# Shaping a nanobody against an anti-anti-sigma factor

Our target is the anti-anti-sigma factor from Pontibacter akesuensis: MGVAVQHMGDYSLVVADGHVDAADCQALGKAINQAGLSLHGNVWVDCERVASISTEALRAVLSLSSTADKTGVALVFYQLSPALKEVMRDSRLDSVLHIVPSIAEAGKMCRKGRGL

Our starting nanobody, numbered sequentially rather than by an antibody scheme, is: EVQLAESGGGLVEPGGSLRLSCAASGRFSFIFFMGWGRQAPGKQRELVATIIGERYPLYVDSVKGRFTISRDNAKNTVYLQMNSLKPEDTAVYYCNADLLLRGGSIKESWGQGTQVTVSS

The two are predicted to dock like this:
Amino acid sequence: MGVAVQHMGDYSLVVADGHVDAADCQALGKAINQAGLSLHGNVWVDCERVASISTEALRAVLSLSSTADKTGVALVFYQLSPALKEVMRDSRLDSVLHIVPSIAEAGKMCRKGRGL
Amino acid sequence: EVQLAESGGGLVEPGGSLRLSCAASGRFSFIFFMGWGRQAPGKQRELVATIIGERYPLYVDSVKGRFTISRDNAKNTVYLQMNSLKPEDTAVYYCNADLLLRGGSIKESWGQGTQVTVSS
Repeated sequence: MGVAVQHMGDYSLVVADGHVDAADCQALGKAINQAGLSLHGNVWVDCERVASISTEALRAVLSLSSTADKTGVALVFYQLSPALKEVMRDSRLDSVLHIVPSIAEAGKMCRKGRGL
Repeated sequence: EVQLAESGGGLVEPGGSLRLSCAASGRFSFIFFMGWGRQAPGKQRELVATIIGERYPLYVDSVKGRFTISRDNAKNTVYLQMNSLKPEDTAVYYCNADLLLRGGSIKESWGQGTQVTVSS
């Protein structure tokens, strides 16, 4: 039913829940913009509780992925359900999004960006 | 470059039907979304319908139940079946796509447009 953002020092954690629509993507967009302008550029999206995503939200996510790339923000999605993975595959968003199985794998991407 | 080629516009009576087609060609790896926008005389362009893959259509309220969007991914082609046409549907209809270019950048592209006129 929404999106919540927490700052965790080295990254922003975005927790998505229920049905995700375009309005919910506004919070993710703000997190990406803030990560690109003033703080360390890592944004992690926890998708464990995502039940469904609207077409408008999918278009928004594509736009946000492009913004993150342009601003050097590491945007990582994890714990997608099988159903959400199929949506990402059918839309081909899995080709441009960083999708990993767990938060531990998301942490490895941050270390790669830091020269580890 | 990317080209979007629309066809199928024309003059039709109220209550009639038209089917628009748009084929994408050029130097791209794949297409995320395809869709249609329209611009009536003196008005701003508005999105009408969009489709992700072949299964996730979206319509603005004014065309729901009358218009059907579909897509053939093998041909990189999107279609708009327009039924029960009204004079208010008179506009230039533009094909729209969000694509991954071969260089890796993501681009939104629009076609040149095809005129649809609904008049008695």

Every structure and outcome here comes from a model's prediction, and none from an experiment.

## The CDR2 and CDR3 loops

We begin with R55H+L100A+I106L in the binder, for which we compute weaker binding. In the starting design, R55 forms salt bridges with target E86 and D90, L100 rests on target V96, and I106 meets target L62 and S66. The mutant cannot be placed reliably, so lost charge pairing and poorer packing are only possible causes. The starting design remains our template, the best design so far.

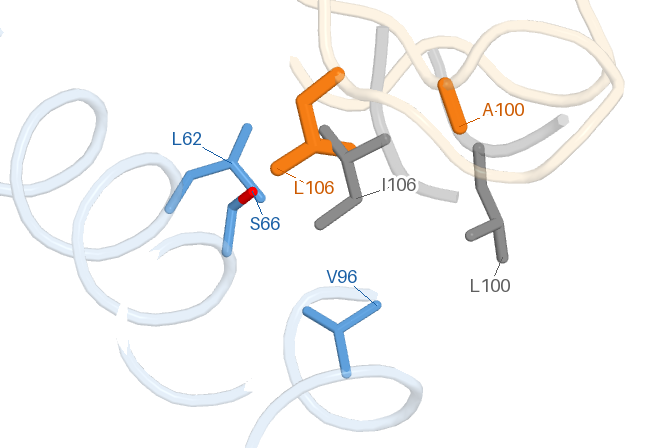
Binder changes I106L and L100A with target L62, S66 and V96, showing old side chains in gray, new ones in orange and target residues in blue. These views use one predicted model apiece and draw its polar contacts as dashes; a bond that most other predictions lack is treated as absent in the text.

Our model estimates that L58M boosts binding. This CDR2 residue of the binder lies against target T55 and E56 both before and after, so perhaps flexible methionine simply fits that surface better. This mutant becomes the template.

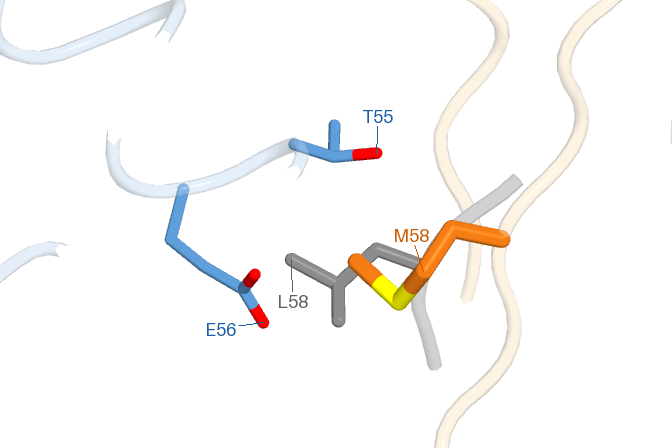
Binder change L58M with target T55 and E56.

The predicted effect of N96Q on affinity is beneficial. In CDR3, the asparagine hydrogen-bonds to target R59, whereas the longer glutamine only grazes it. The contacts don't explain the gain, but we carry Q96 forward.

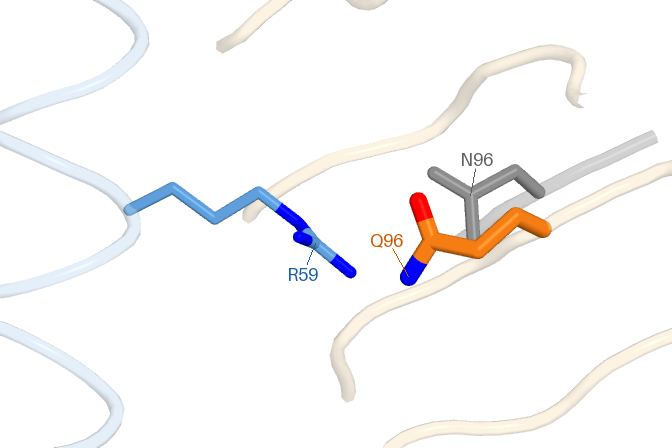
Binder change N96Q with target R59.

After E54A, the modelled affinity is about the same. Neither glutamate nor alanine at this CDR2 position keeps a steady contact with the target, which may be why the charge matters little. The template keeps E54.

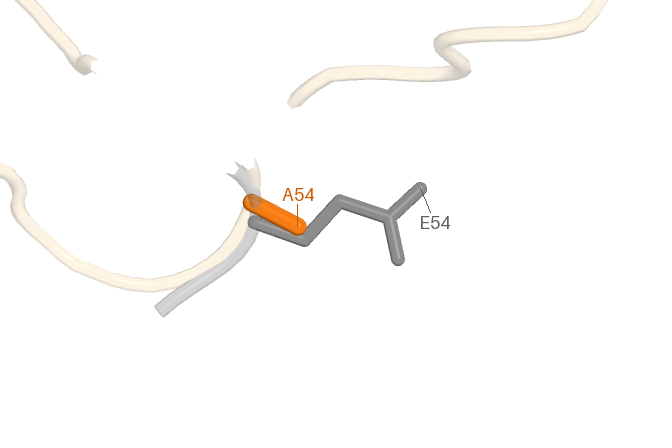
Binder change E54A, with no target residue near enough to draw.

## CDR1 around target R92

In this binder, F30L is predicted to reduce binding. Both side chains lean on target R92, but a flat ring can stack against arginine in a way leucine cannot, and that may be the difference. We keep F30.

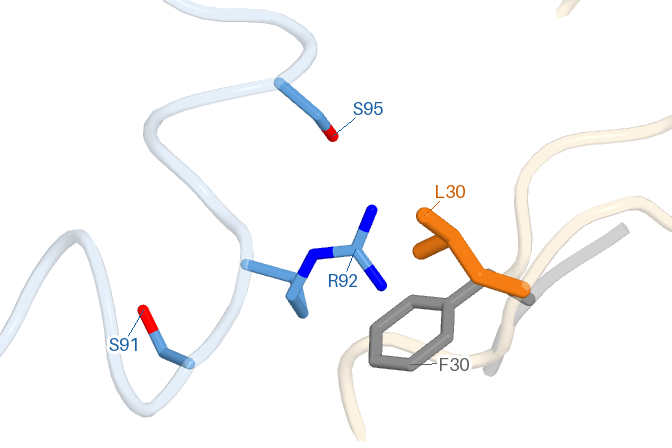
Binder change F30L with target S91, R92 and S95.

For F32W, we compute essentially unaltered binding. The phenylalanine sits among target L62, R92, L93 and V96. Tryptophan keeps the three hydrophobic partners and exchanges packing against R92 for a hydrogen bond to its backbone. It looks like an even trade, and F32 stays.

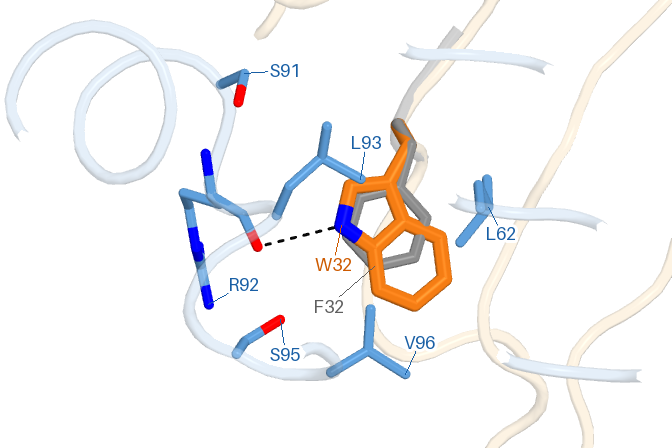
Binder change F32W with target L62, R92, L93 and V96.

## Along the target from S54 to S66

Our model estimates that I52L+P57N+M58D, all in CDR2, strengthens binding. L52 keeps the isoleucine's contacts with target S91 and L93 and also reaches target L58. Position 57 still only brushes target T55, while D58 replaces methionine's packing on that threonine with light contacts to target S54, T55 and E56.

Elsewhere, binder T50 settles against target T55, and binder D98 against target R59. The loop may be seating itself better, though we can't credit any single change. All three enter the template.

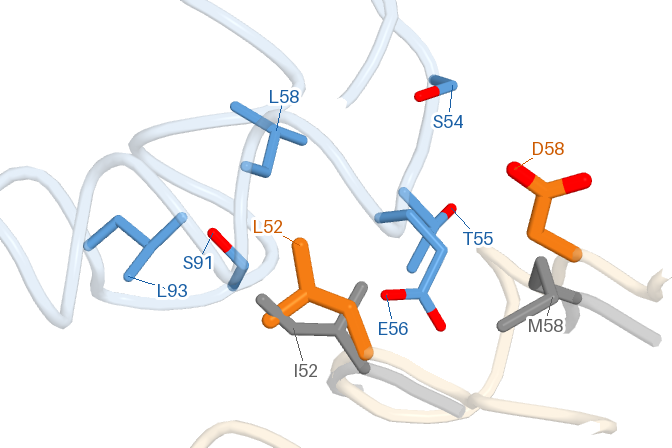
Binder changes I52L and M58D with target S54, T55, E56, L58, S91 and L93.

The expected effect of F30Y+Y56A+I106E on affinity is strongly detrimental. In the template, F30 meets target R92, Y56 lies on target V87 and D90 and hydrogen-bonds to the latter, and I106 covers target L62 and S66. We get no trustworthy pose for the mutant. Removing a large ring and putting a charge beside a leucine could both hurt, and we keep none of these changes.

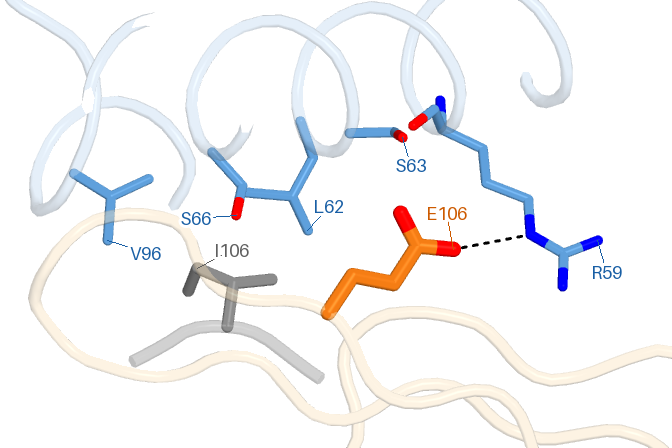
Binder change I106E with target R59, L62, S63, S66 and V96.

## The patch around target L58, L62 and L93

After F32I+L52H+D98T, the predicted affinity is much lower. The template's F32 and L52 together cover target L58, L62, L93 and V96, and its D98 forms a salt bridge with target R59. The new contacts are uncertain, but the mutant gives up a ring, adds polarity at a greasy site and removes a paired charge. The template stands.

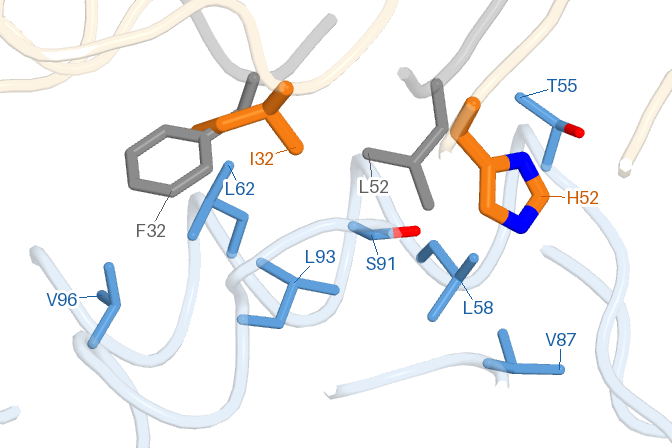
Binder changes F32I and L52H with target L58, L62, S91, L93 and V96.

In this binder, F33Y is expected to reduce binding sharply. F33, in CDR1, nestles among target T55, L58, R59, L62 and L93. Tyrosine adds just a hydroxyl, yet the model no longer settles on a complex, suggesting a snug, mostly nonpolar pocket. We keep F33.

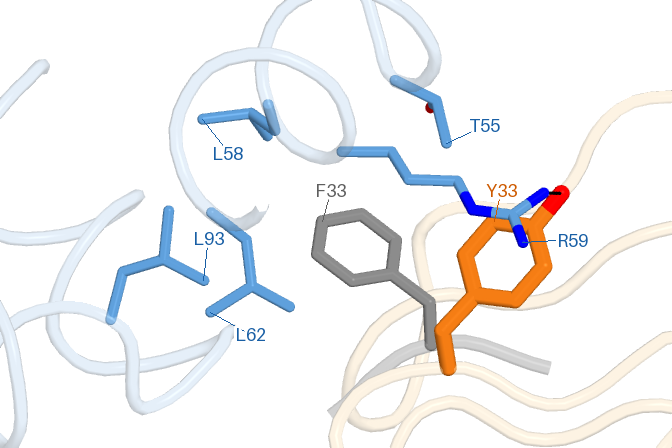
Binder change F33Y with target T55, L58, R59, L62 and L93.

For F33L, we compute far weaker binding. Leucine is still hydrophobic, but it yields no dependable pose against those same target residues. So the pocket probably needs the size and flat shape of phenylalanine as well as its greasiness, and F33 stays again.

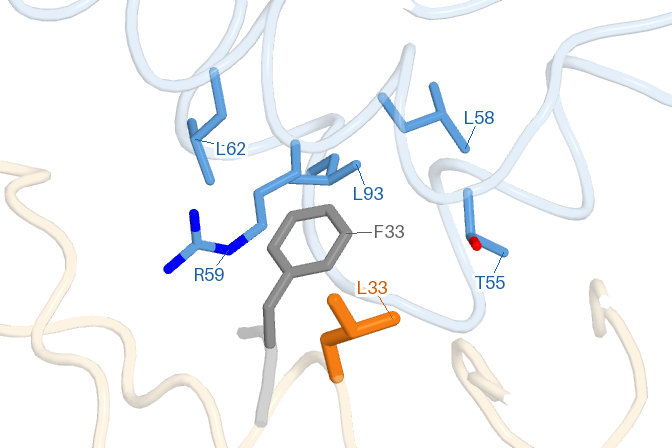
Binder change F33L with target T55, L58, R59, L62 and L93.

## Target R59 and its surroundings

Our model estimates that Y56W+I106V+E108Y greatly diminishes binding. W56 still lies on target V87 and D90, but without tyrosine's hydrogen bond. The shorter V106 holds target L62 and lets go of S66. In CDR3, Y108 rests on target S63, and the glutamate's salt bridge to target R59 is gone.

Binder L47 and T50 also lose their contacts with target R59 and T55, respectively, and binder D58 comes near the like charge of target E56. Any of this might contribute, and the template is unchanged.

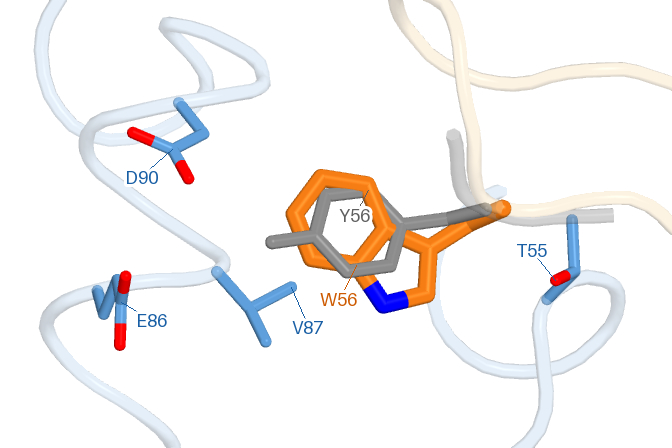
Binder change Y56W with target T55, E86, V87 and D90.

The modelled effect of F33Y+L52H+D98E on affinity is severely detrimental. These positions supply the pocket ring, the packing on target L58, S91 and L93, and a salt bridge to target R59. The mutant has no reliable placement. Since F33Y alone is so damaging, we learn little about the other two changes, and we discard all three.

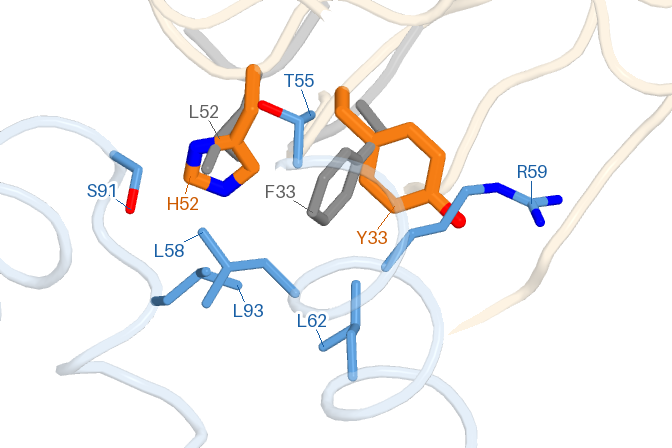
Binder changes F33Y and L52H, laid onto the template's pose, with target T55, L58, R59, L62, S91 and L93.

## CDR1 and CDR2 between target T55 and R92

After N57K, the computed affinity is about the same. Lysine, like asparagine, only skims target T55, so this side chain seems to contribute little. Binder D58 gains packing against that threonine without a clear benefit, and we keep N57.

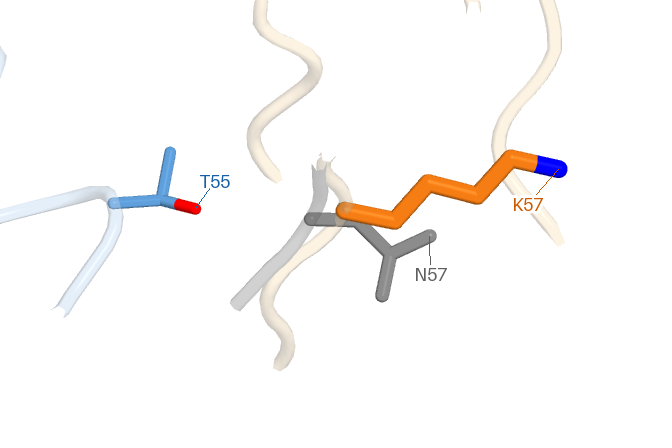
Binder change N57K with target T55.

In this binder, F30H+E54A+L100M is predicted to boost binding. H30 keeps a ring against target R92 and adds a hydrogen bond to the backbone of target S91. Position 54 still has no lasting contact, and M100 just reaches target V96, where the template's leucine has no steady partner.

Binder Y56 also changes partners, gaining target T55 and L58 and a hydrogen bond to the backbone of target I53. Meanwhile, target D90 loses its contacts with binder Y56 and its salt bridge with binder R55. The new hydrogen bonds may help, but only E54A has been tried alone, with little effect on an earlier template. We carry all three forward.

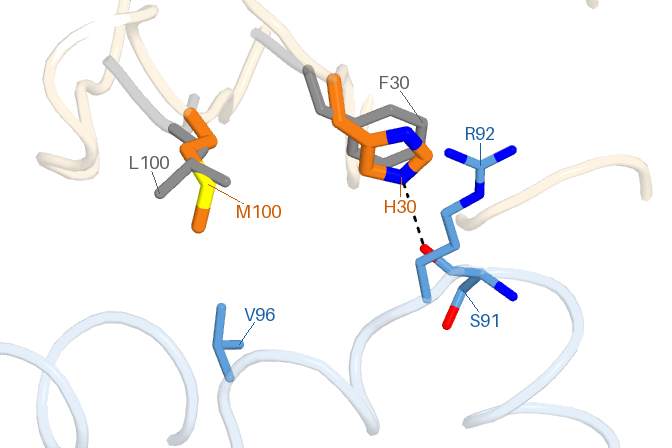
Binder changes F30H and L100M with target S91, R92 and V96.

For F33Q+Y56I+N57Y, we compute much weaker binding. The pocket phenylalanine becomes polar, position 56 loses the side chain that bonds to target I53, and a bulky ring replaces an asparagine that hardly meets target T55. With no convincing pose, we can only suspect the first two changes. The template stays.

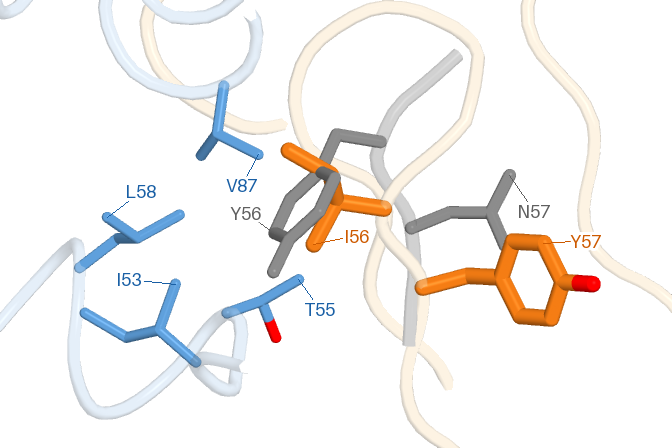
Binder changes Y56I and N57Y with target I53, T55, L58 and V87.

Our model estimates that F32Y+F33M+Y56D diminishes binding drastically. The template's three rings cover target L58, L62, V87, L93 and V96 between them. The mutant's contacts can't be assigned, but a hydroxyl, a flexible chain and a negative charge plausibly match that hydrophobic surface poorly. We keep the template.

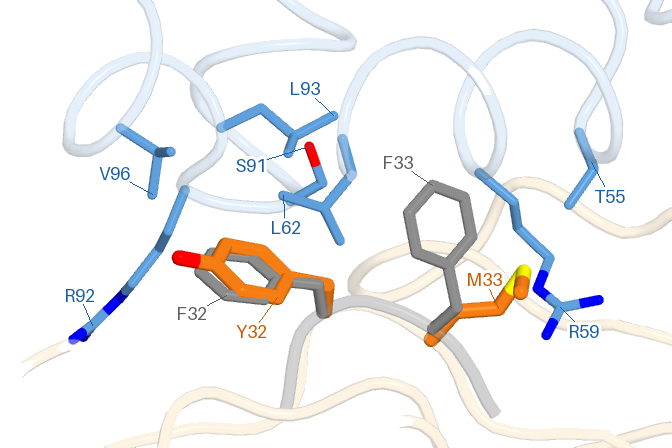
Binder changes F32Y and F33M with target R59, L62, R92, L93 and V96.

The predicted effect of Y56I on affinity is strongly detrimental. Tyrosine bonds to the backbone of target I53 and lies against target T55, L58 and V87, while isoleucine merely grazes target T55 and D90.

Binder H30 and D58 lose their hydrogen bonds to the target backbone, and binder L52 trades target L93 for L58. Binder I106 gains target S66, apparently too little to compensate. Tyrosine's reach and hydroxyl may help hold the wider interface in place, so Y56 stays.

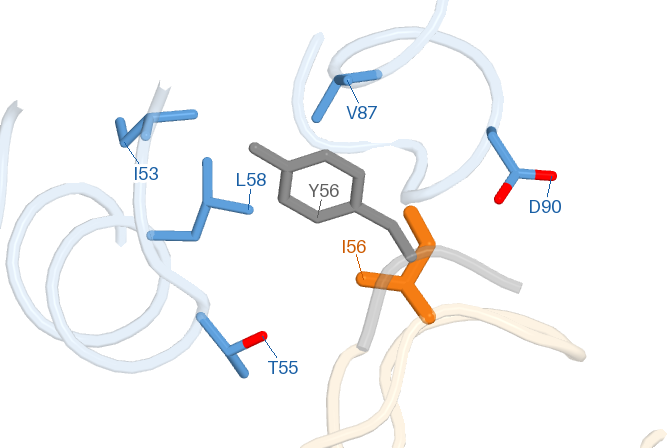
Binder change Y56I with target I53, T55, L58, V87 and D90.

## The whole interface

Our best design carries F30H+I52L+E54A+P57N+L58D+N96Q+L100M. It is predicted to bind far better than the start, and its interface is modelled with confidence.

Its sequence is: EVQLAESGGGLVEPGGSLRLSCAASGRFSHIFFMGWGRQAPGKQRELVATILGARYNDYVDSVKGRFTISRDNAKNTVYLQMNSLKPEDTAVYYCQADLMLRGGSIKESWGQGTQVTVSS

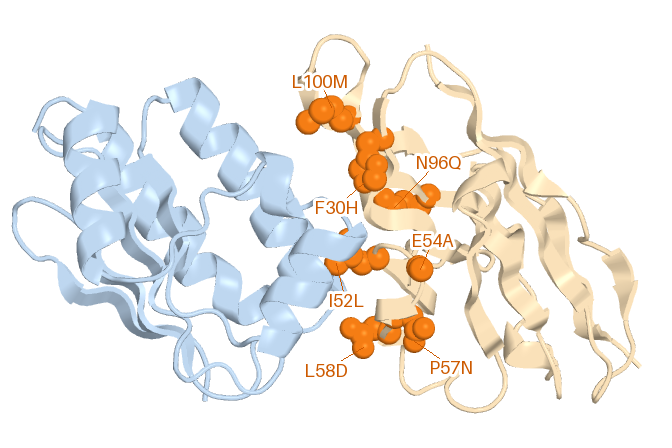
The final complex, with the target pale blue, the binder pale orange and side chains that differ from the start as orange spheres.

So what does this target want? The predictions favor phenylalanine at binder position 33, among target T55, L58, R59, L62 and L93, and tyrosine at 56, where it both packs and hydrogen-bonds. Position 32 takes phenylalanine or tryptophan, and position 30 seems to prefer a ring against target R92, with histidine offering a backbone hydrogen bond too.

Around that core, the favored design has hydrophobic side chains at binder positions 52 and 106, an aspartate at 58 bonding to target T55, and acids at 98 and 108 pairing with target R59, although that evidence comes from combined changes. Glutamine is favored at 96 for no obvious reason, while 54 and 57 look tolerant.

The predictions argue against tyrosine or leucine at binder position 33, isoleucine at 56 and leucine at 30, and more tentatively against removing the acids beside target R59.